Changing a nanobody's interface with a DUF4440 protein

The starting design was a 122-residue nanobody that sat against a bacterial DUF4440 domain-containing protein mainly through CDR2, with smaller contributions from CDR1, CDR3 and the framework. Every complex described here was modeled, and every outcome is a prediction rather than a measurement.

Target sequence: MISAVEVLTAWDKTLETQDFDHLRKYLSDDFQFENSQGEINNLEHTKTWCTAGALRIGNFKTIRENENYIVATHDVSESDRPASNVLVYAEQAGGRFTYWRIQRAFAV

Starting nanobody: EVQLVESGGGLVQPGGSLTLSCAASGFTVSLHDMAWYRQAPGKKRELVAGIDFLGGLEYMDSVKGRFTISRDNAKNSVYLQMNSLRAEDTAVYYCAARKPGASSTNEANYYWGQGTLVTVSS

Numbering runs sequentially along each chain, without an antibody scheme. In CDR2, Phe53 lay against target Trp49, Leu54 against target Phe33 and Arg104, and Leu57 against target Gln37, while the loop's backbone hydrogen-bonded to target Asn35, Ser36 and Gln37. Binder Asp52 formed salt bridges with target Arg81 and Arg104, and binder Glu58 also paired with that Arg81. Elsewhere on the nanobody, Leu31 rested on target His45 and Thr48, Arg71 and Asn73 held target Glu39, and Ser103 and Ser104 hydrogen-bonded to target Asp80. Each mutant was made from, and compared with, the best design so far, the incumbent.

Following changes of threonine 28 to glutamate, leucine 57 to phenylalanine, glycine 101 to alanine and serine 103 to asparagine, the first mutant was predicted to bind less tightly. It could not be placed reliably on the target. The contacts with target Gln37 and Asp80 were both at stake, but no single change could be blamed.

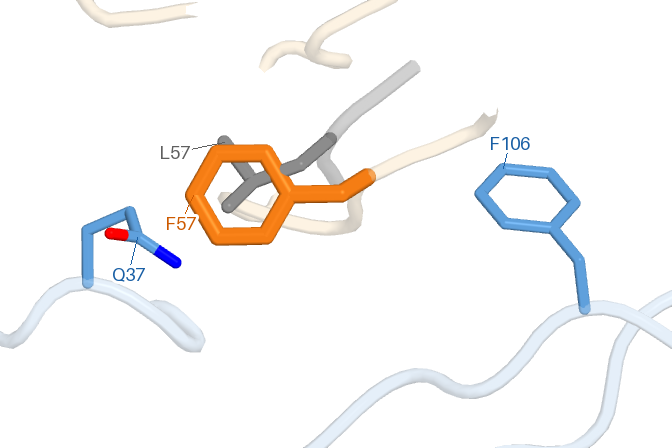
Leucine 57 to phenylalanine near target Gln37 and Phe106, with the old side chain gray, the new one orange and target residues blue. Throughout, dashed lines are the polar contacts of just the one model drawn; the text goes by what most predictions agree on, which may be fewer bonds.

Changing leucine 57 to asparagine alone reduced the predicted affinity. The pose again became uncertain, suggesting that leucine's packing against target Gln37 helped seat CDR2 in a way a polar amide could not.

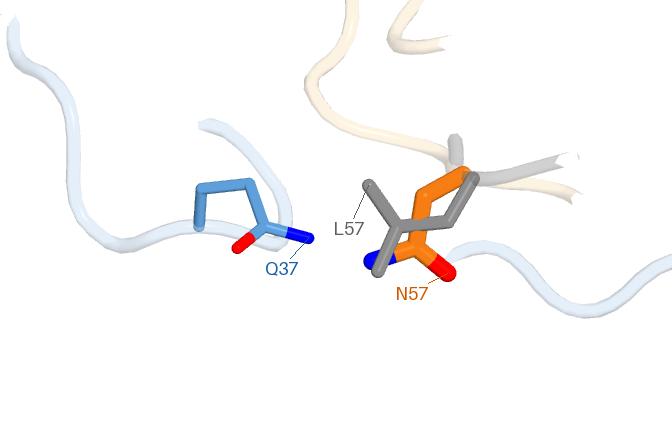
Leucine 57 to asparagine beside target Gln37.

For isoleucine 51 to leucine, aspartate 52 to serine, leucine 57 to isoleucine and serine 104 to glycine, the computed effect on binding was unfavorable. No dependable complex emerged. Removing the charge that paired with target Arg81 and Arg104 was a plausible cause, though a hydroxyl bonded to target Asp80 went too.

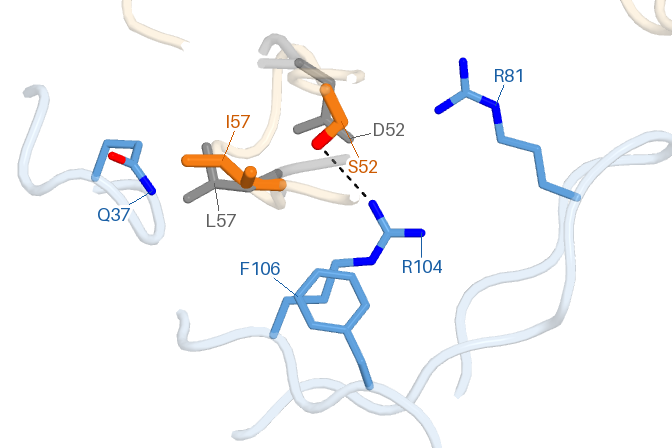
Aspartate 52 to serine and leucine 57 to isoleucine, with target Gln37, Arg81 and Arg104.

With threonine 105 changed to isoleucine, modeled binding moved neither up nor down. Isoleucine packed against target Asp80, which threonine had only grazed, but a hydrocarbon has little to offer a carboxylate. The starting design remained the incumbent.

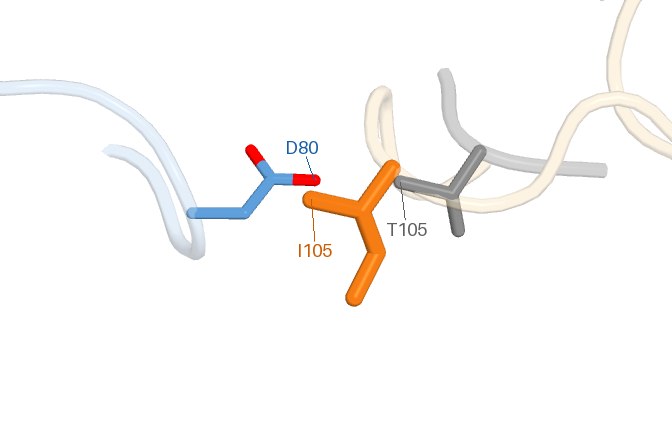
Threonine 105 to isoleucine beside target Asp80.

Modeled next was aspartate 33 to histidine, which appeared to enhance binding. Aspartate had scarcely reached target Arg81, whereas histidine packed against and hydrogen-bonded to both Arg81 and Glu78 of the target. A polar ring probably suited this mixed-charge pair better than another acid. Binder Leu31 and Leu54 also gained contact with target Trp49, and His33 was carried forward.

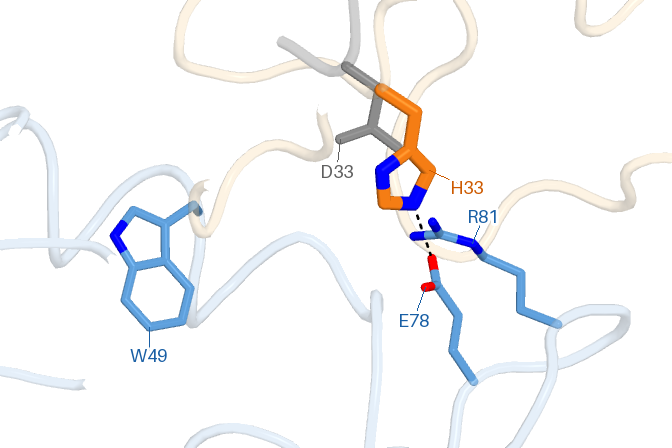
Aspartate 33 to histidine, with target Trp49, Glu78 and Arg81.

After changes of aspartate 52 to glutamine, phenylalanine 53 to isoleucine, glycine 101 to arginine and serine 104 to asparagine, the nanobody was expected to bind far less tightly. Its placement was unresolved. It had given up both the acid facing the target's arginines and the ring lying on target Trp49 and Leu55, either of which might have mattered.

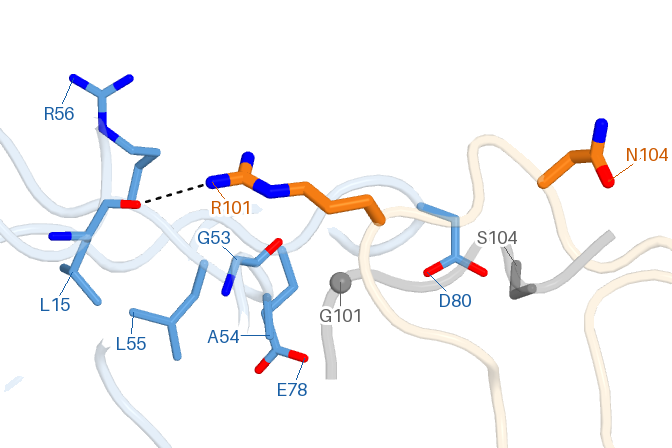
Glycine 101 to arginine and serine 104 to asparagine, with target Ala54, Leu55, Glu78 and Asp80.

Together, histidine 33 to leucine and aspartate 52 to tryptophan sharply reduced the predicted affinity. There was no trustworthy pose to inspect, but two hydrophobic side chains seemed poor replacements for polar ones serving target Glu78, Arg81 and Arg104.

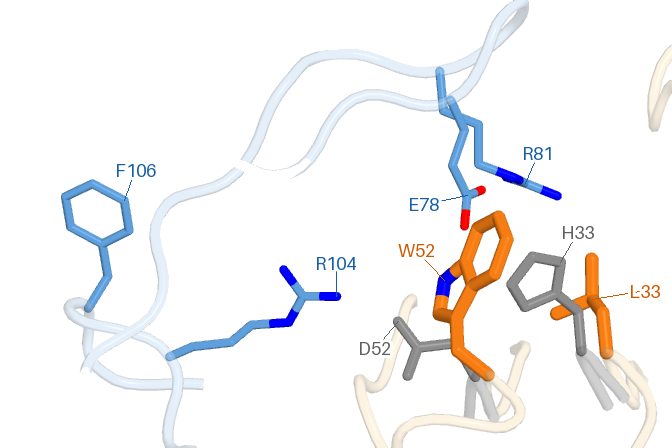
Aspartate 52 to tryptophan and histidine 33 to leucine, with target Glu78, Arg81 and Arg104.

The combination of leucine 54 to tyrosine, glycine 55 to tyrosine, glycine 56 to valine and proline 100 to histidine had a strongly unfavorable effect on computed binding. The mutant found no convincing position. In the incumbent, residues 54 and 55 bonded through their backbone to target Ser36 and Gln37, and so much added bulk may have prevented that close approach.

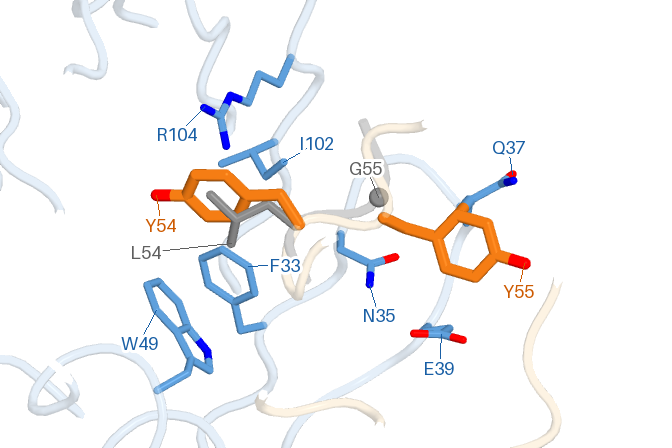
Leucine 54 to tyrosine and glycine 55 to tyrosine, with target Phe33, Asn35, Gln37 and Trp49.

When leucine 54 went to tryptophan, predicted binding moved upward. The indole kept leucine's contacts with target Phe33, Trp49, Ile102 and Arg104 and extended to target Leu55 and Val76, apparently filling a largely hydrophobic pocket more completely. Backbone bonding to target Ser36 survived. Among other shifts, CDR3 gained hydrogen bonds to target Asp80, while binder His33 lost its bond to target Glu78. This mutant became the incumbent.

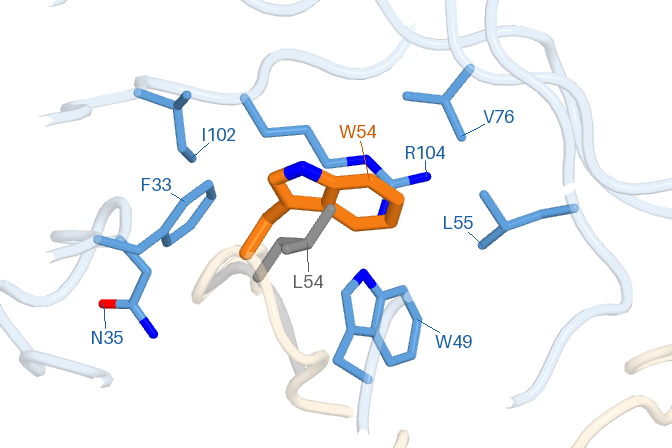
Leucine 54 to tryptophan among target Phe33, Trp49, Leu55, Val76 and Ile102.

Glycine 101 to phenylalanine, once modeled, appeared to impair binding. The backbone bond to target Ala52 persisted and the ring added packing on target Gln18, Thr51 and Ala52, but binder Ser104 lost its hydrogen bonds to target Asp80 as binder Ser103 picked up target Ser79. Accommodating the ring may have displaced CDR3.

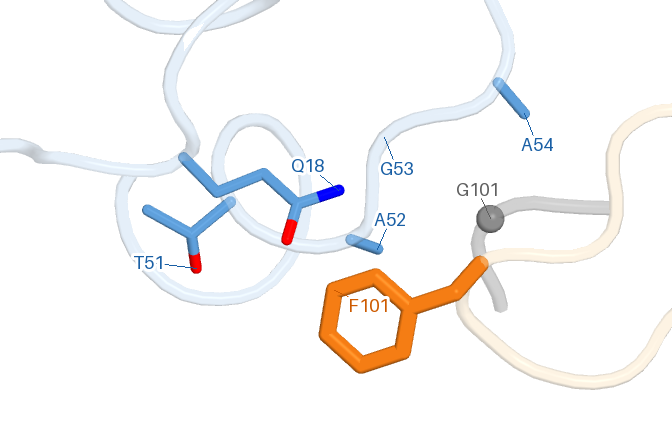
Glycine 101 to phenylalanine, with target Gln18, Thr51 and Ala52.

Following a change of serine 104 to threonine, the mutant was predicted to bind about as tightly as the incumbent. Threonine still hydrogen-bonded to target Asp80 and leaned on target Arg81, as one might expect with the hydroxyl preserved, although binder Thr105 lost its backbone bond to that aspartate. Serine stayed.

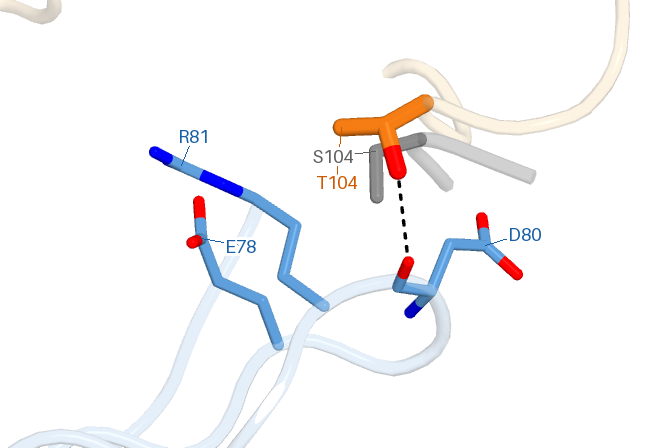
Serine 104 to threonine, with target Glu78, Asp80 and Arg81.

Changing histidine 32 to tyrosine, tryptophan 54 to phenylalanine, glycine 101 to glutamine and alanine 102 to leucine enhanced the computed affinity, and all four were kept. In the binder, Phe54 reached the same pocket residues as tryptophan, Tyr32 made no lasting contact, and Gln101 and Leu102 only brushed the target. Binder Asp52 gained packing on target Arg81, but CDR3 lost hydrogen bonds to target Ala52 and Asp80. The contacts did not explain the gain.

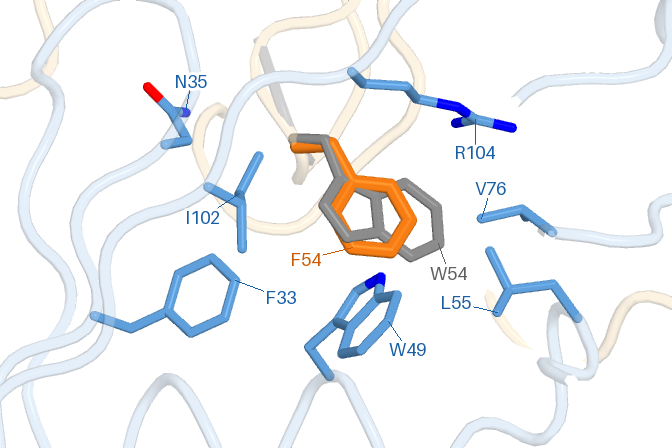
Tryptophan 54 to phenylalanine among target Phe33, Trp49, Leu55, Val76 and Ile102.

For glycine 56 to phenylalanine with glutamate 58 to glutamine, the predicted effect on binding was favorable. Where glycine had hardly made contact, the ring lay across target Ser36, Val86, Ile102, Gln103 and Arg104, and binder Gly55 gained a backbone bond to target Ser36. The new packing seemingly outweighed two lost salt bridges, from binder position 58 to target Arg81 and from binder Asp52 to target Arg104. Both changes entered the incumbent.

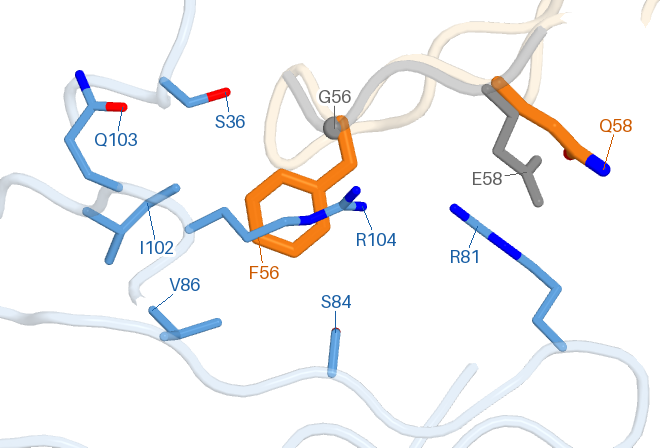
Glycine 56 to phenylalanine and glutamate 58 to glutamine, with target Arg81, Val86, Ile102 and Arg104.

With isoleucine 51 to lysine, glycine 55 to tyrosine, leucine 57 to isoleucine and serine 103 to threonine, modeled binding moved steeply downward. No reliable pose remained. Binder Gly55, whose backbone held target Ser36 and Gln37, may have had no room for a ring, but that change was never made alone.

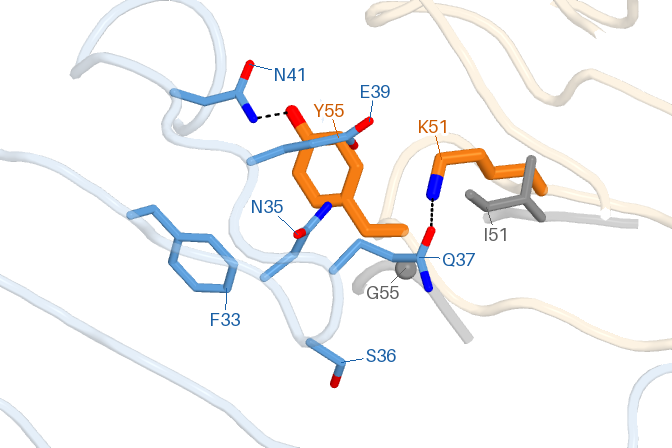
Glycine 55 to tyrosine and isoleucine 51 to lysine, with target Ser36, Gln37 and Glu39.

A mutant modeled with serine 30 to arginine, leucine 31 to threonine, isoleucine 51 to leucine and phenylalanine 56 to leucine appeared to have greatly impaired binding. Binder Arg30 kept serine's hydrogen bond to target Asn41 and added target His45, but Thr31 gave up leucine's packing on the target helix. Binder Leu56 met target Arg81, Arg104 and Phe106, leaving Val86 and Ile102, and CDR2 lost some backbone bonding to target Ser36. The damage may have been shared between these sites.

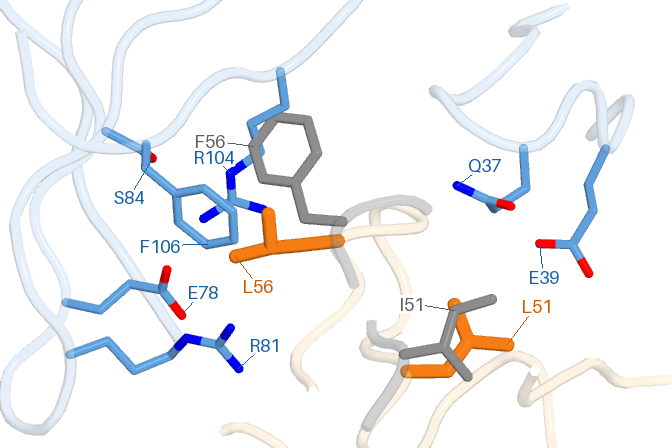
Phenylalanine 56 to leucine and isoleucine 51 to leucine, with target Gln37, Arg81, Arg104 and Phe106.

After a change of phenylalanine 56 back to glycine, the nanobody was predicted to bind less tightly. The ring's packing vanished, along with the bond from binder Gly55 to target Ser36, and the return of binder Asp52's salt bridge to target Arg104 did not compensate. With Gln58 unchanged, this isolated a contribution from Phe56 itself.

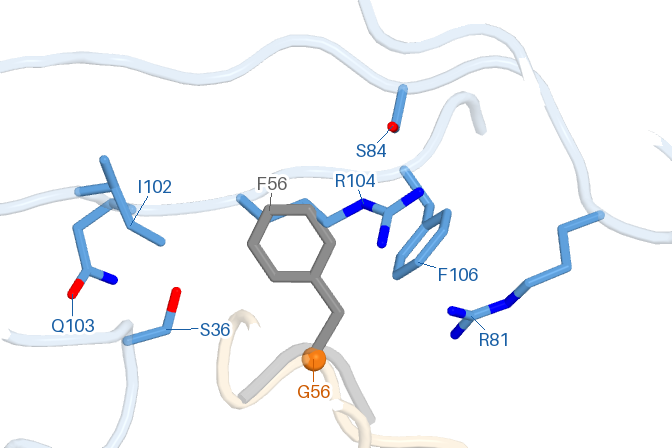
Phenylalanine 56 to glycine, with target Ser36, Ile102, Gln103 and Arg104.

The best design overall therefore carried Tyr32, His33, Phe54, Phe56, Gln58, Gln101 and Leu102. It was predicted to bind far better than the start, through a confidently modeled interface.

Final nanobody: EVQLVESGGGLVQPGGSLTLSCAASGFTVSLYHMAWYRQAPGKKRELVAGIDFFGFLQYMDSVKGRFTISRDNAKNSVYLQMNSLRAEDTAVYYCAARKPQLSSTNEANYYWGQGTLVTVSS

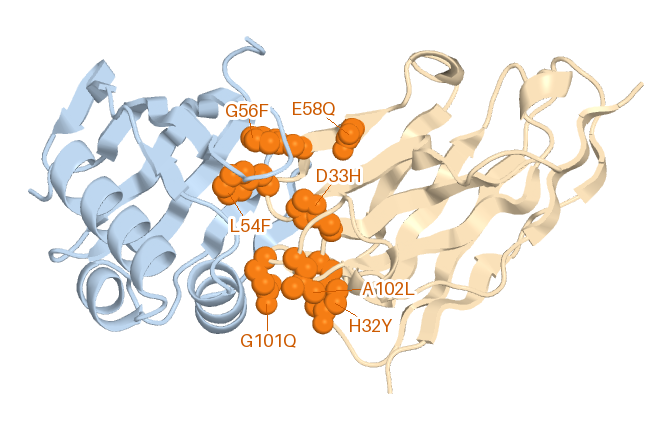
The whole final complex, with the target pale blue, the binder pale orange and side chains that differ from the start as orange spheres.

Against this target, the predictions favored an aromatic CDR2: Phe53 on target Phe33 and Trp49, phenylalanine or tryptophan at 54 reaching target Leu55 and Val76, and phenylalanine at 56 over target Val86 and Ile102. Around these, the best binder retained Gly55 and Leu57 against target Gln37, Leu31 on the target helix, Asp52 paired with target Arg81, Arg71 and Asn73 on target Glu39, and small polar residues at 103 and 104 by target Asp80. Histidine was favored over aspartate at binder position 33, although it was not among the final design's main contacts.

The predictions argued directly against asparagine at binder position 57, glycine at 56 and phenylalanine at 101. More tentatively, since these came only in groups, they disfavored bulk at 55, loss of the acid at 52, and replacement of Phe53 or Leu31.